The binder covers a helical surface of the uncharacterized 14.6 kDa protein from the mobD-ri intergenic region of phage T4, where charged and polar side chains lie among several tyrosines. All structures and binding outcomes here are computed, not measured.

Target sequence: MKFSDFSQSGKPSKADEYLGLLMAAQAYFHSAHFETKSYARHKAYDFIFSELPDLIDKFGEQYLGYSGRKYTPSIPDASKLPTDTIKMIDRILDQSNSIYKEMPPAIQSTIDDITGMFYQSKYLLSLE

Starting antibody Fv: VH: QITLKESGPTLVKPTQTLTLTCTFSGFSLSFPVLRASWIRQPPGKALEWLASILFDDRKSYNPSLKSRLTVTKDTSKNQVVLTMTNMDPVDTATYYCARIRRGFFDYWGQGTLVTVSS VL: DIQMTQSPSSLSTSVGDRVTITCRASQDDYGSVAWYQQKPGKAPKLLIYDTSKLQSGVASRFSGSGSGTDFTFTISSLQPEDVATYFCQQGTASKNTFGQGTKLEIK

Modelled complex:
């Protein structure tokens, strides 16, 4: 009844868009890891893309199981992502906040893990 | 890697307020973001979650104990502090702090036994 | 409030035996489960997280499974050092709930 209302339209939900952004972030920070000449930033980017796969998978599986929706791909074009890595993190944090209250507590816990990792990343990137 | 240590009194009298401090140390990554919990265990009994605190100072409390608990943090000292008011002999337990990661407690302190008696 | 009920409350078995401990949540909130080992006088140690994932440094004889409200922890071949109490736990953004524990002994 209420559950089936979530599994419809065919266009990406906010959660599909969030998941797409996180998947784009994995490649984004892997590239940043290669591009930087700072050893400190190199390690911080390594931390990000190494932590993301499990978090992406957990969020996606929880959301699809909870909502009953099939995944609708919504990975943003790389040309539309910020060039500054701190701005990229802030965009991810903003999207985390935009969906947070709509999720059940178990999924909110996963979003907290994602945002916690990115807050730690901002700290690590400040250490130059 | 990360170590946690509980500190505070081991004996309190009924009605007194207990204050415990958890200090995080041994970081390989300089980790100022704290997500931590306090958990207690009466002798021979089950674990009981008391309180959690997130990086942005959001807090959650065991509903049955919420009126008696306060959790705070000092990220500059890597410390989390628990205050529990109106202690009673039934509160005698080992008190643990633990780090939250991915919704679970991956590092625990060794615990401190707090005895409540006159 | 979600309650976690473990079974059995105690278990005595032989080295080499397969051990199964179950944990049931009072309702399905799409949470996952962790399993902890606690030896006498020690703090709990995380063994399994996210229902089925093995924590780093934990022996492969330990495993977890389950979904919805029913979760299972297994030791494939019991070893003498596995004498301990085992706890399940489910956490959400708002609360954390432990099972009452299963005491495991060796005959």
């Amino acid at each position: 009844m209420k559950f089936s209302d979530f599994s419809q339209s065919g266009k990406p939900s906010k959660a599909d868009e969030y998941l797409g952004l996180l998947m784009a972030a994995q490649a984004y920070f892997h590239s940043a890891h290669f591009e930087t000449k700072s050893y400190a930033r190199h390690k911080a980017y390594d931390f990000i893309f190494s932590e993301l796969p499990d978090l992406i998978d957990k969020f996606g599986e929880q959301y699809l199981g909870y909502s009953g929706r099939k995944y609708t791909p919504s990975i943003p074009d790389a040309s539309k992502l910020p060039t500054d890595t701190i701005k990229m993190i802030d965009r991810i944090l903003d999207q985390s906040n935009s969906i947070y209250k709509e999720m059940p507590p178990a999924i909110q816990s996963t979003i907290d893990d994602i945002t916690g990792m990115f807050y730690q990343s901002k700290y690590l990137l400040s250490l130059e | 890697q990360i170590t946690l240590k509980e500190s505070g009194p081991t004996l309190v009298k009924p009605t007194q307020t207990l204050t415990l401090t958890c200090t995080f140390s041994g970081f390989s990554l300089s980790f100022p973001v704290l997500r931590a919990s306090w958990i207690r265990q009466p002798p021979g009994k089950a674990l009981e979650w008391l309180a959690s605190i997130l990086f942005d100072d959001r807090k959650s409390y065991n509903p049955s104990l919420k009126s008696r608990l306060t959790v705070t943090k000092d990220t500059s000292k890597n410390q989390v502090v628990l205050t529990m008011t109106n202690m009673d002999p039934v509160d005698t337990a080992t008190y643990y702090c633990a780090r939250i990661r991915r919704g679970f407690f991956d590092y625990w302190g060794q615990g401190t036994l707090v005895t409540v008696s006159s | 409030d979600i309650q976690m009920t473990q079974s059995p409350s105690s278990l005595s078995t032989s080295v080499g035996d397969r051990v199964t401990i179950t944990c049931r949540a009072s309702q399905d909130d799409y949470g996952s489960v962790a399993w902890y080992q606690q030896k006498p006088g020690k703090a709990p140690k995380l063994l399994i997280y996210d229902t089925s994932k093995l924590q780093s440094g934990v022996a492969s004889r330990f495993s977890g499974s389950g979904s919805g409200t029913d979760f299972t922890f297994t030791i494939s071949s019991l070893q003498p050092e596995d004498v301990a109490t085992y706890f399940c736990q489910q956490g959400t953004a708002s609360k954390n709930t432990f099972g009452q524990g299963t005491k495991l002994e060796i005959k």

The prefixes H: and L: mark the antibody's heavy and light chains, each numbered sequentially. Unprefixed residues belong to the target. Each design is built on and compared with the baseline, the best design so far, and replacements carry forward only when their design becomes the baseline.

## Design 1

The starting antibody has no reliable placement on the target, so its contacts are unknown. What does H:F55Y/L:D29N do?

It probably ranks lower. Adding a hydroxyl and removing a charge leaves the placement unresolved, with no contacts to explain the result.

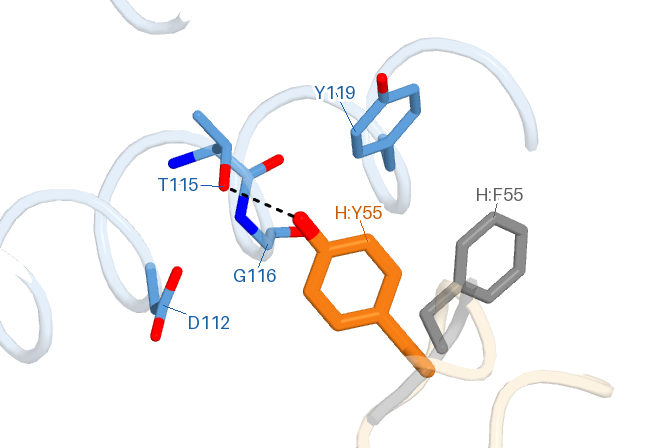
H:F55Y is shown with D112, T115, G116 and Y119, with the old side chain gray, the new orange and target residues blue. Throughout, dashed lines are the polar contacts of just the one model drawn; the discussion ignores those that don't recur across predictions.

## Design 2

How does H:D56E/H:G103S/L:G91A, which lengthens an acid and replaces two glycines, compare with the start?

Predicted affinity is higher, and this becomes the baseline. The antibody now has a defined position. H:E56 lies against Y119 and hydrogen-bonds to it, while H:S103 hydrogen-bonds to S109 and D113. L:A91 makes no lasting contact but may stiffen its loop. Any of the three could contribute.

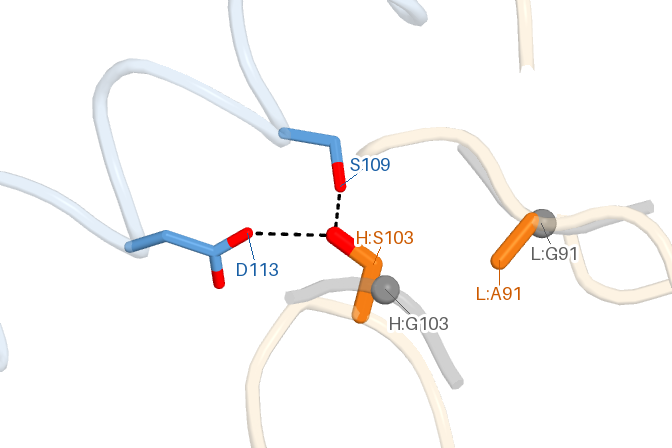
H:G103S/L:G91A is shown with S109 and D113.

## Design 3

H:R35 forms a salt bridge with D113, L:K53 forms one with D54, and L:A93 touches P105 and Q108. What follows from H:R35H/L:K53R/L:A93T?

The design ranks far lower and cannot be placed reliably. Histidine, shorter than arginine and mostly uncharged, may lose the D113 pairing, though the other replacements could also matter.

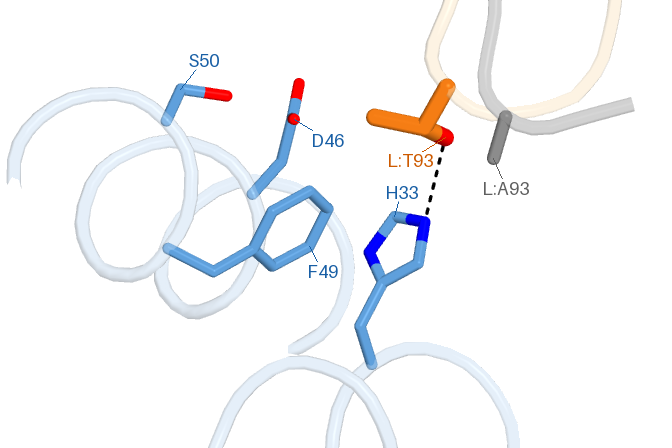
L:A93T is shown with target H33, D46, F49 and S50, with the old binder overlaid on the new pose.

## Design 4

L:Y30 rests on G65 and Y66, and L:A93 shares a backbone hydrogen bond with P105. Does L:Y30F/L:A93S change the ranking?

The pair is predicted to be neutral, so the baseline stays. Phenylalanine keeps the same contacts, suggesting that the hydroxyl is dispensable. Serine adds a hydrogen bond to Q108, perhaps offset by the loss of one between H:E56 and Y119.

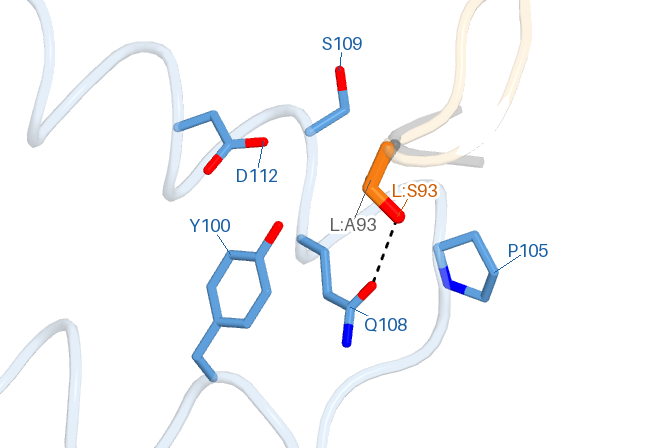
L:A93S is shown with P105, Q108 and S109.

## Design 5

H:R102 pairs with E51 and lies against target L55, while L:Y30 covers G65 and Y66. How does H:R102I/L:Y30V fare?

Predicted affinity is much lower, and the binding position is uncertain. These branched side chains supply neither a charge for E51 nor a broad ring, and either loss may be responsible.

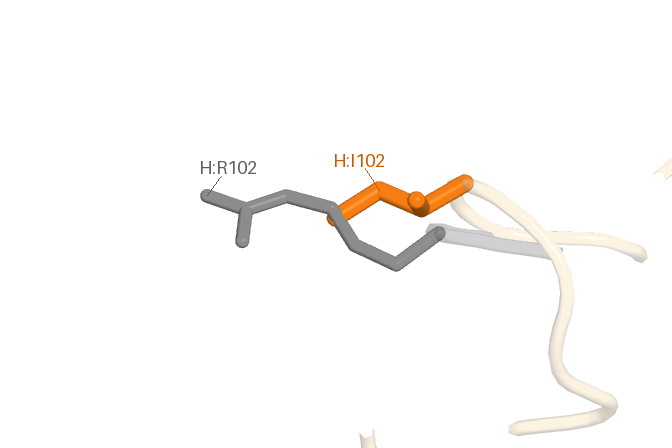
H:R102I is shown with the old binder overlaid on the new pose and no target residue within drawing range.

## Design 6

H:L34 has no consistent target contact, whereas L:Y30 meets Q62, G65 and Y66. What about H:L34I/L:Y30G?

It is predicted to impair binding, and no dependable arrangement emerges. Glycine removes the ring and may loosen the loop, although H:L34I could also affect loop shape.

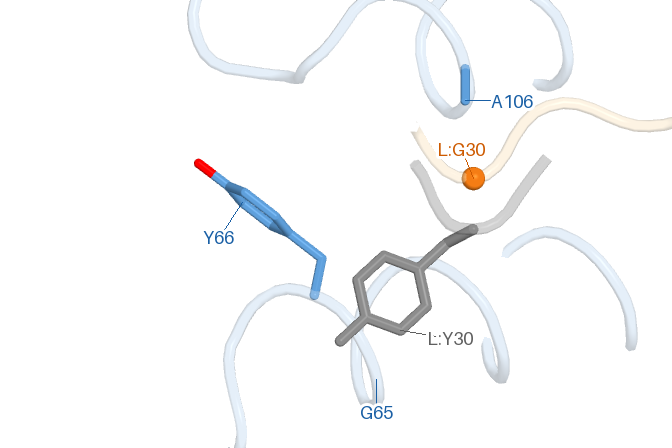
L:Y30G is shown with G65, Y66 and A106.

## Design 7

H:F31 has no regular target partner, H:V33 touches Y119 and Q120, and H:R102 pairs with E51. What happens when H:F31I/H:V33G/H:R102A shrinks all three?

The design ranks lower, with its placement unresolved. Removing the valine's packing and the arginine's salt bridge is a plausible cause.

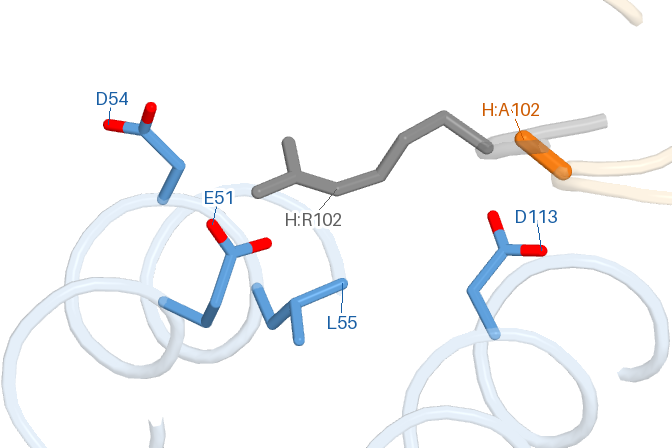
H:R102A is shown with target E51, D54, L55 and D113.

## Design 8

H:E56 hydrogen-bonds to Y119, H:S103 to S109 and D113, and L:K53 pairs with D54. Where does H:E56W/H:S103R/L:K53H rank?

It ranks far lower, and its contacts cannot be assigned. Arginine might complement D113 in charge yet be too long for the serine's place, while histidine probably weakens the D54 pairing.

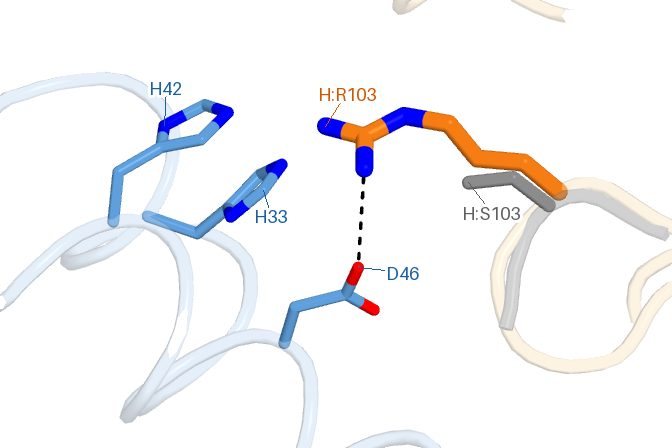
H:S103R is shown with target H33, H42 and D46, with the old binder overlaid on the new pose.

## Design 9

H:F55 sits against D112 and G116, and L:S94 grazes P105. What do the tyrosines of H:F55Y/L:S94Y bring?

They are predicted to be strongly deleterious. Crowding is possible, but there is no reliable structure to show it. H:F55Y also appears in design 1, again accompanied, so its own effect remains uncertain.

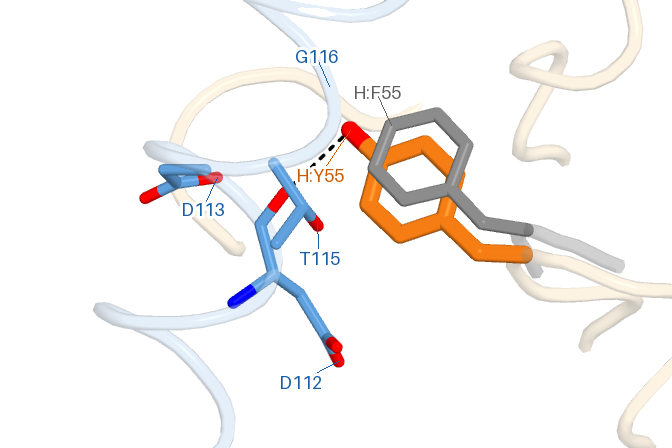
H:F55Y is shown with D112, D113, T115 and G116.

## Design 10

H:R101 pairs with E51, H:S103 bonds to S109 and D113, and L:T92 contacts P105 and A106. How does H:R101H/H:S103L/L:T92Y compare?

Predicted affinity is far lower, without a settled binding position. Leucine cannot reproduce serine's side-chain hydrogen bonds and histidine is a poor salt-bridge partner, so polar contacts probably suffer.

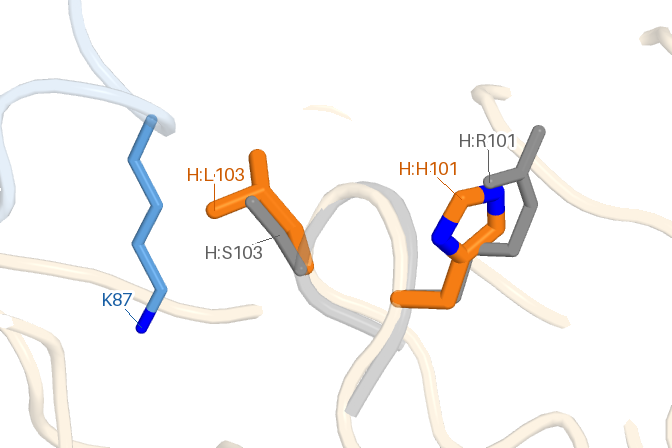
H:S103L/H:R101H is shown with K87, with the old binder overlaid on the new pose.

## Design 11

H:F55 touches D112 and G116, H:R58 leans on Y100 and pairs with D112, and H:S103 bonds to S109 and D113. What results from H:F55H/H:R58F/H:S103Y?

The combination is predicted to impair binding severely, leaving the placement doubtful. Likely contributors are the lost charge beside D112 and a bulky ring in the serine's place.

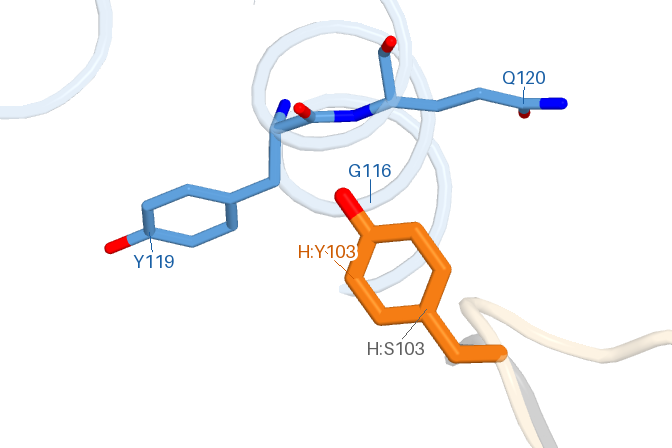
H:S103Y is shown with G116, Y119 and Q120, with the old binder overlaid on the new pose.

## Design 12

H:F55 lies over D112 and G116, and neighbouring H:E56 hydrogen-bonds to Y119. What is the effect of H:F55L/H:E56K?

It is predicted to be beneficial and becomes the baseline. Leucine nestles against T115 and G116, while lysine contacts Y119 without the hydrogen bond. Leucine may fit the helix better, or the charge reversal may suit this acidic surface.

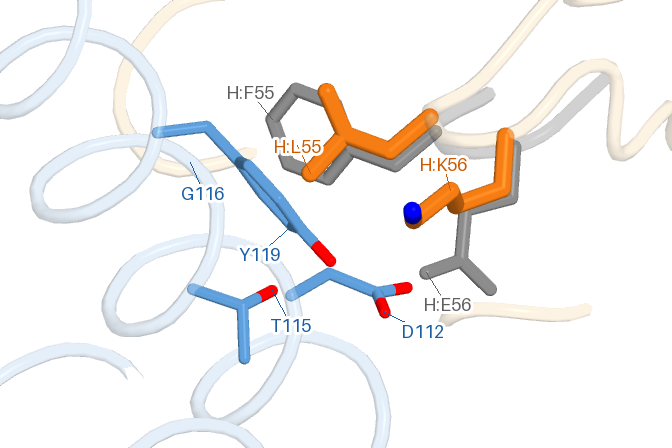
H:F55L/H:E56K is shown with D112, T115, G116 and Y119.

## Design 13

H:L29 rests on Y123, and L:S32 hydrogen-bonds to K58. How does H:L29Y/L:S32E perform?

Predicted affinity is about the same, and the baseline stands. Tyrosine reaches target L127 as well as Y123, and hydrogen bonds to Q120 and G65 appear elsewhere. Glutamate only brushes K58 despite its opposite charge, which may cancel those gains.

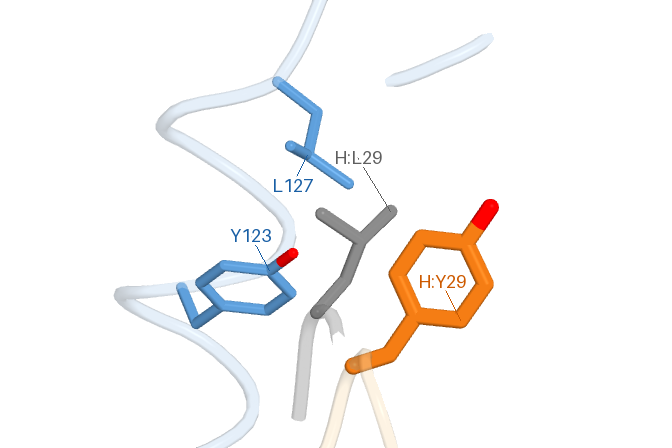
H:L29Y is shown with target Y123 and L127.

## Design 14

H:R101 pairs with E51, while K58 receives a hydrogen bond from L:S32 and a salt bridge from L:D50. What does H:R101K/L:S32Q/L:D50Q do?

It ranks much lower, with no trustworthy placement. Neutralizing the partner of K58 is a plausible cause, although the other two replacements alter side-chain reach.

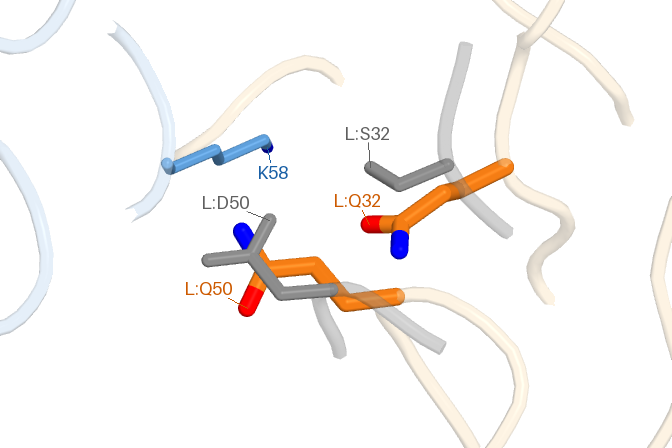
L:D50Q/L:S32Q is shown with K58.

## Design 15

L:A91 makes no persistent target contact, and L:T92 touches P105 and A106. How does L:A91G/L:T92N fare?

Predicted affinity is lower. Asparagine keeps only P105, and glycine skims S109. Despite new backbone hydrogen bonds to K58 and S109, H:S103 loses its bond to S109 and its backbone bond to D113. This light-chain loop may therefore help position the heavy-chain serine.

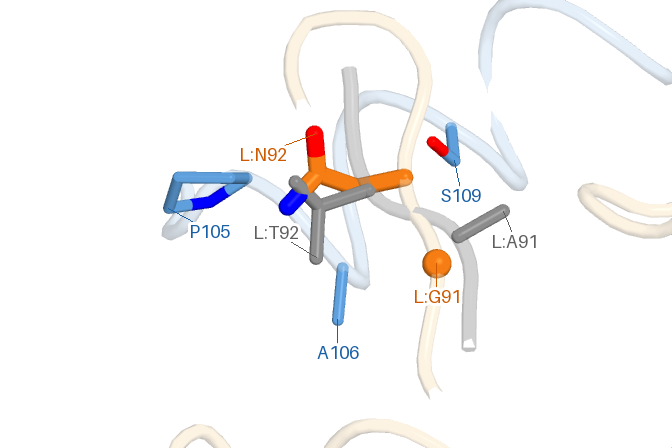
L:T92N/L:A91G is shown with P105, A106 and S109.

## Design 16

H:L55 contacts T115 and G116, and L:D50 pairs with K58. What happens with H:L55F/L:D50Q?

The pair is predicted to be highly deleterious, and its contacts are unresolved. Phenylalanine is compatible with a defined interface in design 2, so suspicion falls mainly on L:D50Q, shared with design 14 but never tested alone.

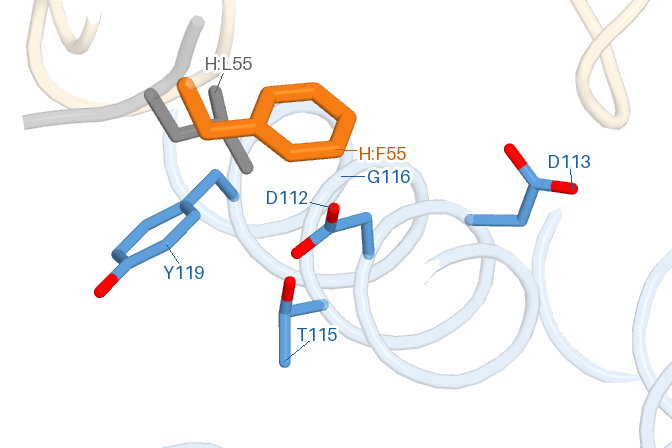
H:L55F is shown with D112, T115, G116 and Y119.

## Design 17

H:L29 lies against Y123, and L:S32 hydrogen-bonds to K58. Where does H:L29V/L:S32Y lead?

It is predicted to improve binding greatly and becomes the baseline. Tyrosine spreads across K58 and Q62 and hydrogen-bonds to E61, while valine hardly reaches Y123. The contacts point toward the tyrosine, though the two effects are not separated.

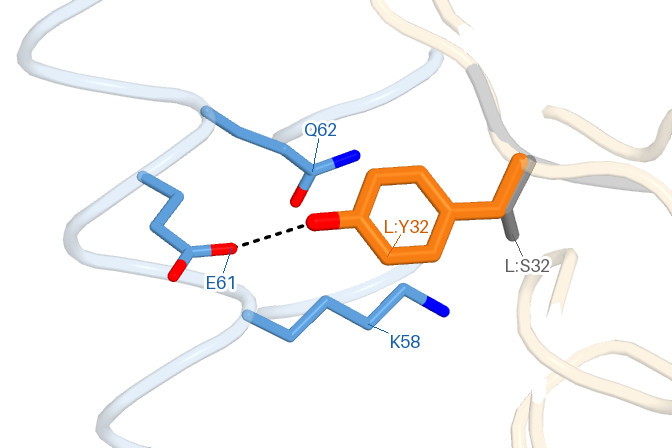
L:S32Y is shown with K58, E61 and Q62.

## The final design

Design 17 is the best overall and ranks far higher than the start, with moderate confidence in its modelled interface. It carries H:L29V/H:F55L/H:D56K/H:G103S/L:S32Y/L:G91A.

Final sequence: VH: QITLKESGPTLVKPTQTLTLTCTFSGFSVSFPVLRASWIRQPPGKALEWLASILLKDRKSYNPSLKSRLTVTKDTSKNQVVLTMTNMDPVDTATYYCARIRRSFFDYWGQGTLVTVSS VL: DIQMTQSPSSLSTSVGDRVTITCRASQDDYGYVAWYQQKPGKAPKLLIYDTSKLQSGVASRFSGSGSGTDFTFTISSLQPEDVATYFCQQATASKNTFGQGTKLEIK

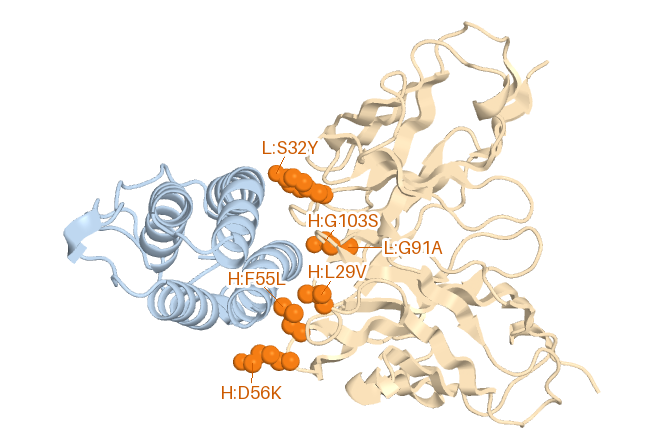
The final complex shows the target in pale blue, the binder in pale orange and side chains changed from the start as orange spheres.

## What this target wants

The predictions favor positive side chains facing the target's acids: H:R35 at D113, H:R58 at D112, H:R101 and H:R102 at E51, and H:R102 and L:K53 at D54. Opposite K58 they favor an acid, L:D50.

They also favor an aromatic ring at L:30 over G65 and Y66, tyrosine at L:32 reaching E61, and a small hydrogen-bonding serine at H:103 beside S109 and D113. Further packing comes from H:L55 against G116, H:V33 and H:K56 against Y119, and compact L:T92 and L:A93 around P105 and Q108.

The replacements to avoid appear to be those that neutralize salt bridges, enlarge H:S103, remove the L:30 ring or put a polar ring at H:55. Because every design combines replacements, these preferences for individual positions remain inferences.